# Side-chain requirements of a minibinder against a sunflower Pentapeptide protein

The target was a protein annotated as Pentapeptide from the sunflower, *Helianthus annuus*, possibly represented here by a single domain. Its site lay toward the N-terminus and consisted mostly of loops, with a few helical residues. All structures and binding outcomes were computational estimates, and none was measured.

Target sequence: MLAAMFSGRHTLCKDSEKCLKGVDFSFASLRKVIFSGANLHHAQFQGADAENTNFQNATLTGCEFTKANLRGALLAGANLRNANLHCSQLCNVDLRSARLEGAKMRKANLKGANLQRACLVGVDLTDTVSNFDS

Starting design, a 77-residue minibinder: PSPAAIAEDLLRGITDRRLRRFRSEEDVKALAAEVRDEYRRLARERGLETAEGEHYFPIIEAALDGMLKRFRRLRAQ

Modelled complex:
Amino acid sequence: MLAAMFSGRHTLCKDSEKCLKGVDFSFASLRKVIFSGANLHHAQFQGADAENTNFQNATLTGCEFTKANLRGALLAGANLRNANLHCSQLCNVDLRSARLEGAKMRKANLKGANLQRACLVGVDLTDTVSNFDS
Amino acid sequence: PSPAAIAEDLLRGITDRRLRRFRSEEDVKALAAEVRDEYRRLARERGLETAEGEHYFPIIEAALDGMLKRFRRLRAQ
Repeated sequence: MLAAMFSGRHTLCKDSEKCLKGVDFSFASLRKVIFSGANLHHAQFQGADAENTNFQNATLTGCEFTKANLRGALLAGANLRNANLHCSQLCNVDLRSARLEGAKMRKANLKGANLQRACLVGVDLTDTVSNFDS
Repeated sequence: PSPAAIAEDLLRGITDRRLRRFRSEEDVKALAAEVRDEYRRLARERGLETAEGEHYFPIIEAALDGMLKRFRRLRAQ
């Protein structure tokens, strides 16, 4: 079974890369997982439970976090350009120095999020819940 | 190959298209067990039982947890 599924598979990931591009973690429990520095370009996290998950300095460009639980997640220095964070729970998330250009955050919950030095150019913040919506 | 390359190779083979071909949840669980065993075998054969090899095991478990949950959702369609 396993061999048949991987027959003809291409293994071009360089040894120096933490390459998890396009991997589907949707609905997974991720609370104890460490993704720091990982290349997660276009990985899928829809509905995942990523509470307190470590994404520090990860490449999360174009990732799908729709309806994900990211409460308290460590995203300092992460690259979230063009990520989809619609309806995500980002309460108390650490986004210090994160790159969020073009990210979609409609209806995201940002209460208590730390956005110090984050880049928010072109972010869609429509209907977000945050300390900034007073 | 690095632990990351081994993990990536094992995880990228699990697609919704391939999941639709399984007849039961027990077959998906058997696949998950095979992936775990293959990662452990390759890590042992490559001398990657160190902290680096152990780093990727929780990532594999999380992806396999997600795989099972996605299979259940596909069956509900």

Initially, binder helix 4 lay against target L20, D24 to F27, S29, I34 and F35. Helices 2 and 3 met target L2 and M5, and helix 1 reached K18, C19 and V23. Each mutant was built on, and compared with, the best design so far.

## The surfaces around target F25 and L2

Given S2->G/A63->V, the model expected diminished binding. Binder position 2, previously free, now grazed target D15. Valine at 63 rested on target F25 as alanine had, but binder R70 lost its hydrogen bond to the D24 backbone. The branched side chain may have shifted helix 4, although its effect was not isolated.

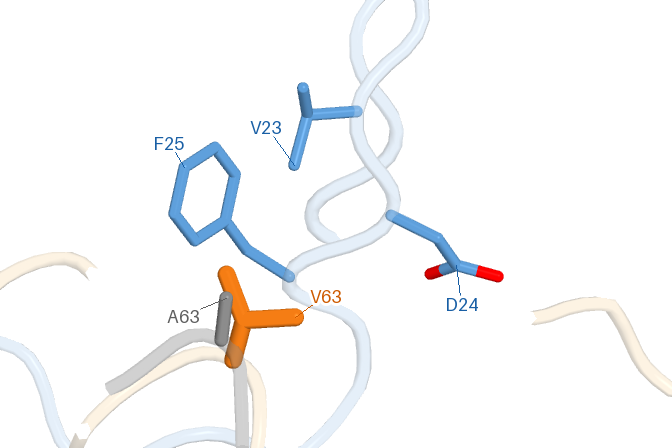
A63->V beside target V23, D24 and F25, with the old side chain gray, the new one orange and target residues blue. In every panel, a dashed line is a polar contact in that particular model; the discussion ignores those that don't recur across predictions.

The Y56->E/A62->L mutations severely compromised predicted affinity, and no reliable complex was obtained. In helix 4, Y56 had brushed target K18, while A62 had sat close to F25, A28, S29, L30 and V33. Such enclosed surroundings may have left no room for leucine, though losing the tyrosine could also have mattered.

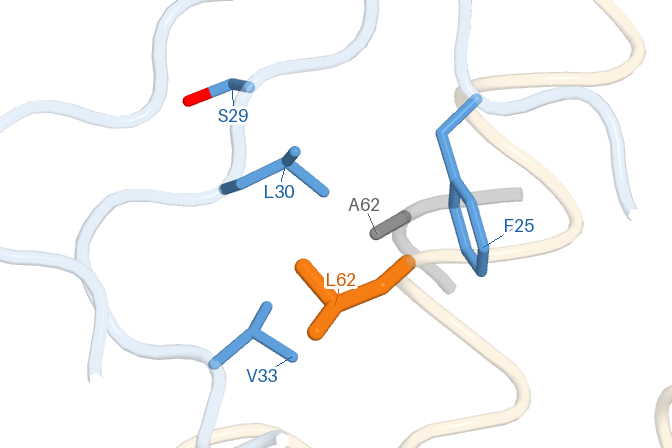
A62->L, laid onto the earlier design's pose, with target F25, S29, L30 and V33.

G13->Q/E34->I left the design a weaker binder in the prediction. Glutamine in helix 1 only skimmed target M5 and F6. Isoleucine in helix 3 preserved packing on target L2 but could not form the glutamate's hydrogen bond to its backbone, a plausible cost. Binder H55 also lost its packing on target I34.

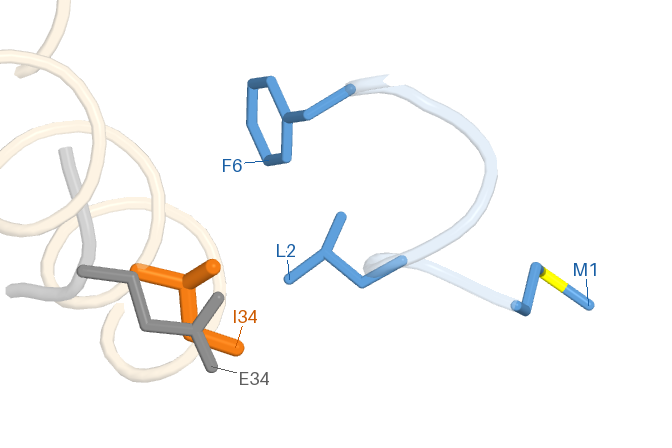
E34->I with target M1, L2 and F6.

Relative to the starting design, P1->A/I59->K made the modelled interaction far weaker, with no dependable pose. Binder P1 had made no persistent contact, whereas I59 had nestled against target L20, F25 and F35. The penalty for burying a charge among these hydrophobic residues was the likelier explanation.

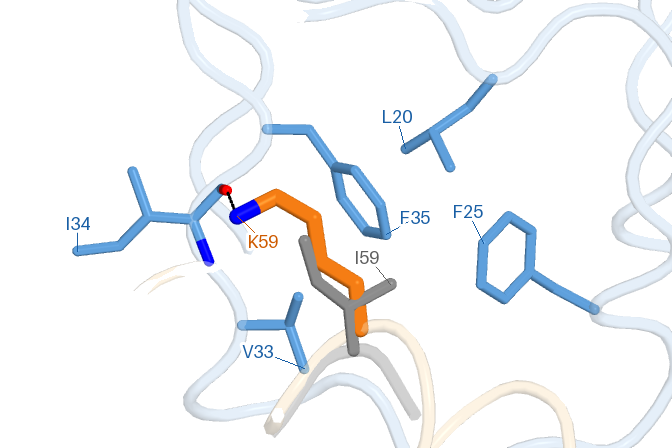
I59->K with target L20, F25, V33, I34 and F35.

## The target loop from D24 to F27

L11->F/R70->K appeared detrimental to predicted binding. Phenylalanine abandoned the leucine's contact with target V23. Lysine kept the salt bridge to target D24 and leaned on F27, but lacked the arginine's packing and backbone hydrogen bond at D24. Binder R18 and L31 also left target M5, and new contacts with F6 and C19 apparently did not compensate.

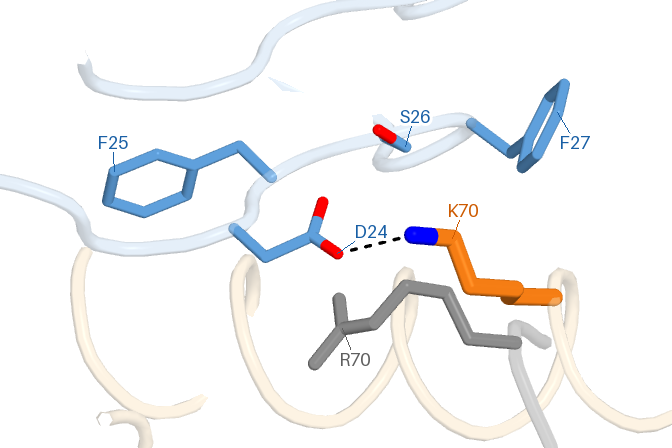
R70->K with target D24, F25, S26 and F27.

In the model, I14->L/R73->N rendered the binder less sticky toward the target. Binder position 14 stayed clear of the interface. The long R73 side chain had lain against target F27, which the shorter asparagine scarcely reached. This loss may have outweighed a new hydrogen bond from binder H55 to the target I34 backbone.

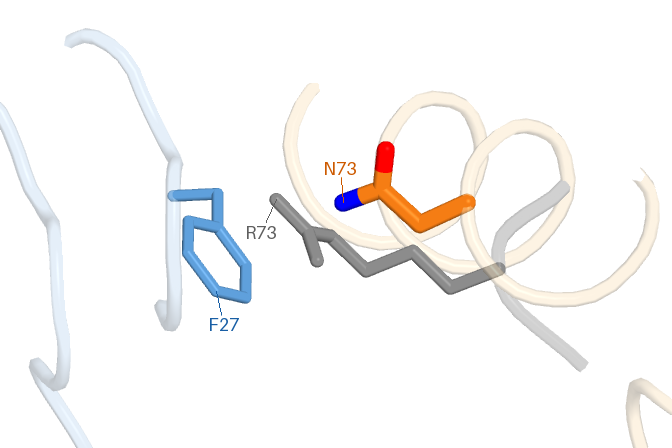
R73->N with target F27.

With R17->E/G66->S, binding was expected to improve, and this mutant became the best design so far. Binder position 17 made no lasting contact in either form. G66 had merely approached target S26 and A28, whereas serine hydrogen-bonded to the D24 and S26 backbones and packed against F25. A small hydroxyl suits exposed loop backbone and probably supplied the gain, although it was not tested alone. Binder R70 gave up its hydrogen bond to D24, while A4 and A5 gained contacts with target C19 and C13.

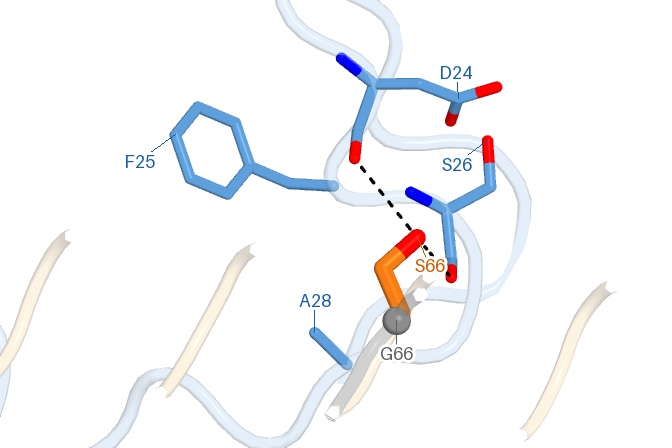
G66->S with target D24, F25, S26 and A28.

## The edge at target I34 and the helix 1 face

The H55->N/P58->R mutations boosted predicted affinity, and both were carried forward. Binder H55 had packed against target K18 and I34; asparagine kept the I34 contact and added a hydrogen bond to its backbone. Arginine, like proline, only brushed target K32 and V33, but removing a proline may have relaxed helix 4. Binder I59 extended its packing to V33, while contacts with target C19, V23 and S26 were lost. Either mutation could have been responsible.

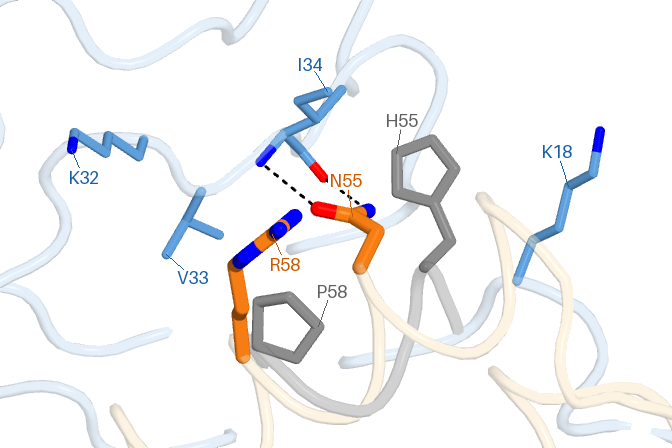
H55->N/P58->R with target K18, K32, V33 and I34.

E8->R/G13->A left an about equally good binder by prediction and was not retained. In helix 1, arginine settled against target C19, which glutamate had only grazed, and alanine gained a contact with M5. This additional peripheral packing seemed to count for little.

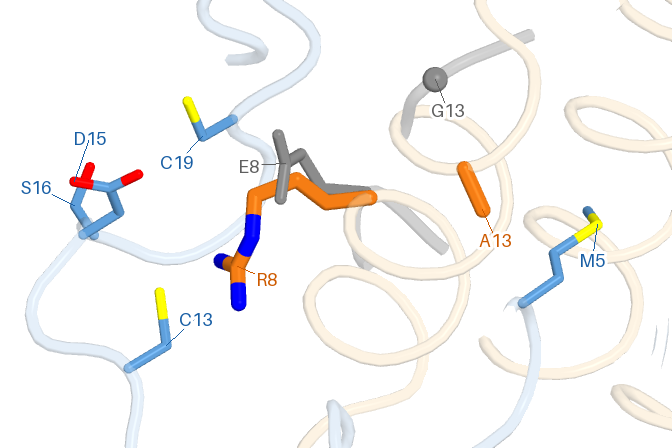
E8->R/G13->A with target M5, C13, D15, S16 and C19.

Against the best design so far, D9->E/I59->M weakened the computed interaction. Glutamate lost the contact that binder D9 had made with target L12. Methionine still reached target L20, V33 and F35, but no longer F25. Together with the lysine mutant, this suggested that the patch favored the branched, hydrophobic shape of isoleucine.

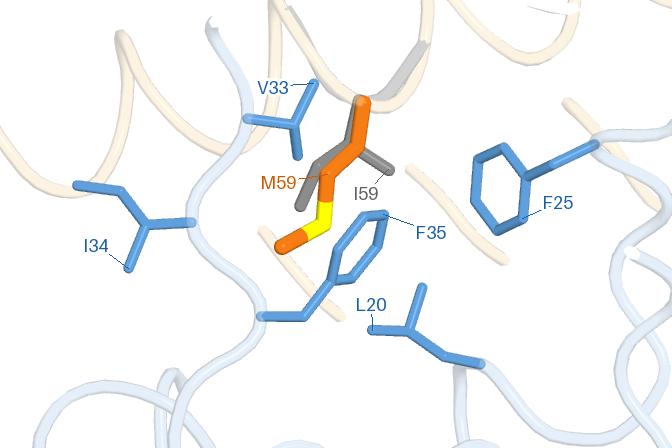
I59->M, with the old binder laid onto the new pose, beside target L20, F25, V33, I34 and F35.

## Binder positions facing target M5, D24 and F25

L31->Y/R70->E appeared unfavorable to binding in the model. Tyrosine in helix 3 did not maintain the leucine's packing on target M5. Binder R70 had lain against target D24 and F27 and formed a salt bridge with D24, whereas glutamate retained only a glancing contact with F27. Placing an acid near an acid probably added to these losses.

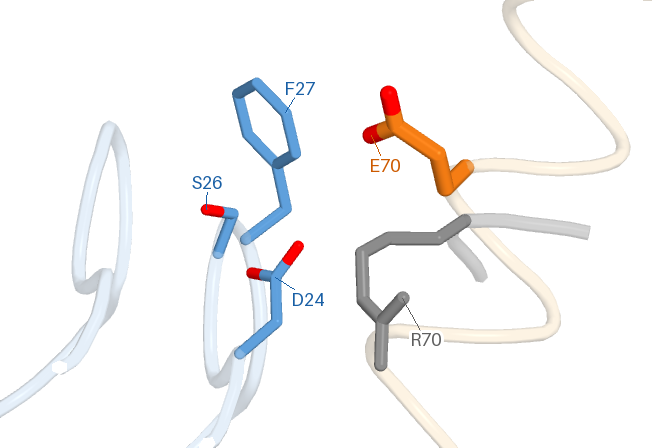
R70->E with target D24, S26 and F27.

A62->L/R70->M rendered the binder far less sticky in the prediction, leaving no credible pose. Binder A62 had by then been packing on target F25, and methionine removed the charge that paired with D24. Leucine at 62 had now accompanied a large decline with two different partner mutations, which pointed to crowding there.

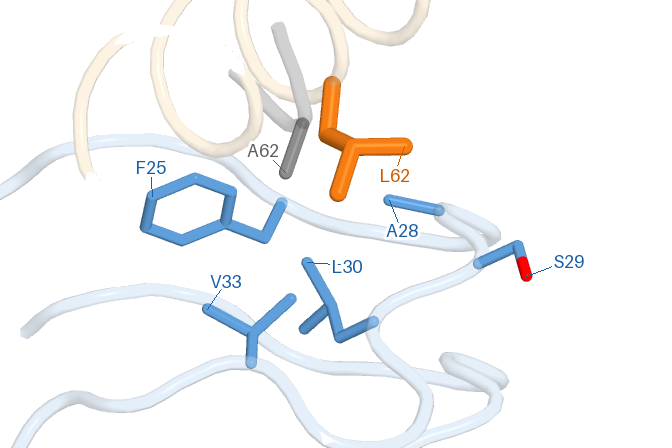
A62->L with target F25, A28, S29, L30 and V33.

## Helix 1 and positions outside the interface

Given A5->I/D9->N, the model expected essentially unaltered binding, and the pair was set aside. Binder A5 had lightly touched target L12, C13 and S16, while isoleucine held no stable contact. Asparagine exchanged the aspartate's packing on L12 for faint contacts with F6 and R9. This part of helix 1 thus seemed tolerant.

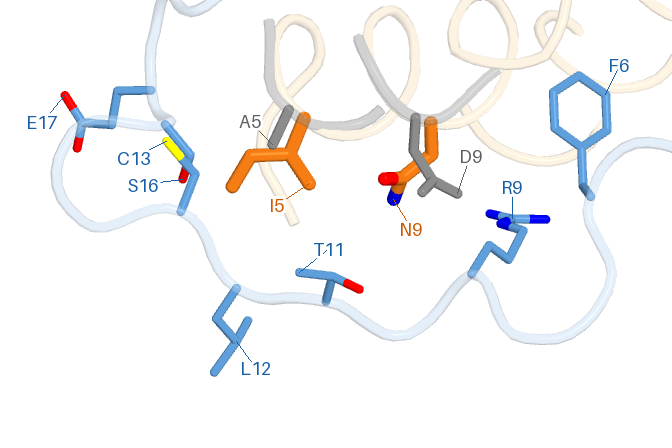
A5->I/D9->N with target F6, R9, T11, L12, C13, S16 and E17.

The E8->R/M67->F mutations raised predicted affinity, giving a new best design so far. Binder E8 had only grazed target C19, whereas arginine formed a salt bridge with D15. Neither side chain at 67, in helix 4, made regular contact with the target. The charge pair was a plausible benefit, but E8->R had brought neither this bridge nor a gain alongside G13->A, so F67 may have helped indirectly through the binder's own packing.

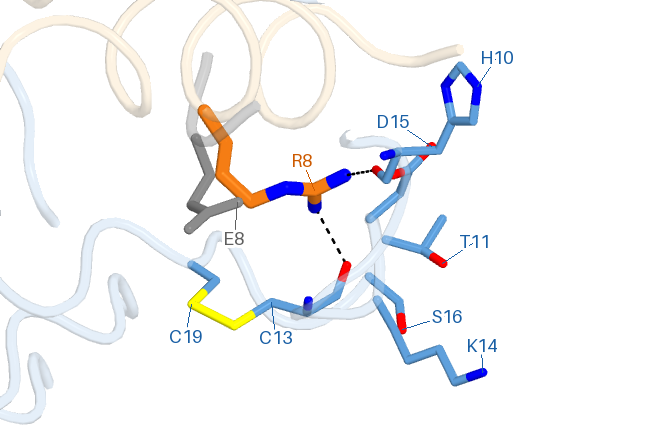
E8->R with target H10, T11, C13, K14, D15, S16 and C19.

G13->A/E25->D left predicted binding about as strong as before and was not adopted. Alanine lost the glycine's faint contact with target M5, and binder position 25, in helix 3, remained away from the target. Binder L11 regained its packing on target V23 without evident benefit.

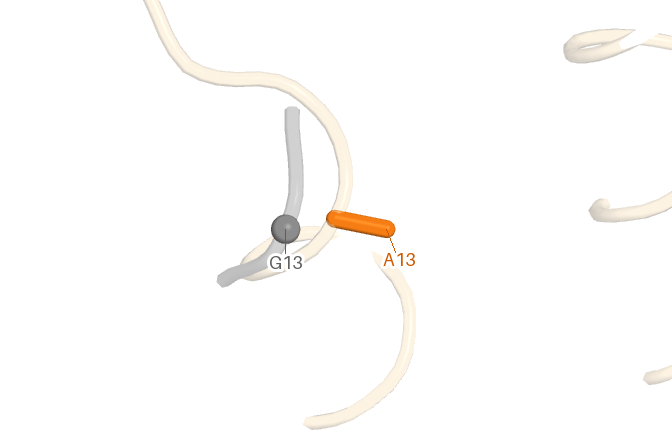
G13->A, with the old binder laid onto the new pose and no target residue close enough to draw.

Relative to the best design so far, E25->D/A43->V made the modelled interaction neither clearly stronger nor weaker, and it was not kept. Neither helix 3 position engaged the target before or after, consistent with tolerance of conservative changes away from the site.

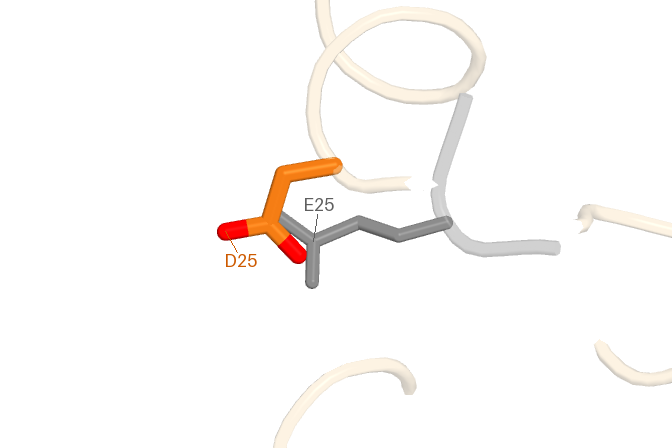
E25->D, with no target residue close enough to draw.

## The interface as a whole

The best design overall carried E8->R/R17->E/H55->N/P58->R/G66->S/M67->F. It had a confidently modelled interface and was predicted to bind far better than the starting design.

Final sequence: PSPAAIARDLLRGITDERLRRFRSEEDVKALAAEVRDEYRRLARERGLETAEGENYFRIIEAALDSFLKRFRRLRAQ

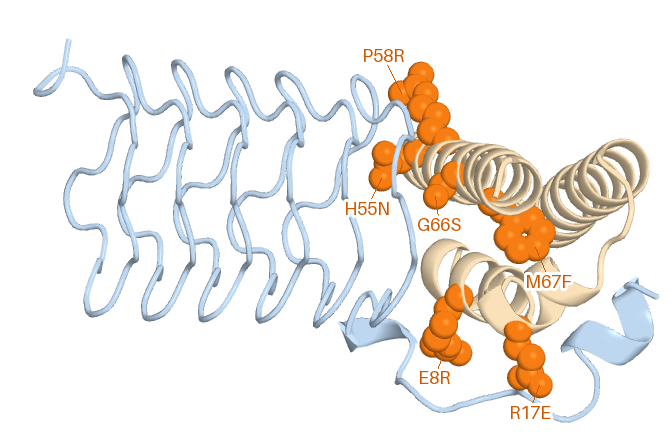
The final complex, with the target pale blue, the binder pale orange and side chains that differ from the start as orange spheres.

Because mutations came in pairs, individual preferences remained inferences. The predictions favored an interface carried by binder helix 4, with isoleucine at 59 against target L20, F25, V33 and F35, and small alanines at 62 and 63 over F25. Around this center, they favored short polar side chains that bonded to target backbone: serine at 66 for D24 and S26, and asparagine at 55 for I34, accompanied by arginine in place of proline at 58. Long basic residues at 69, 70 and 73 covered target F27, with arginine at 70 also pairing with D24. At the periphery, the favored design kept L31 on target M5 and glutamate at 34, and combined F67 with an R8 that reached target D15.

The predictions weighed most heavily against mutants with a charge at binder position 59 or added bulk at 62. They also disfavored those that replaced R70, shortened R73, or put methionine at 59 or valine at 63, while extra packing from helix 1 offered little.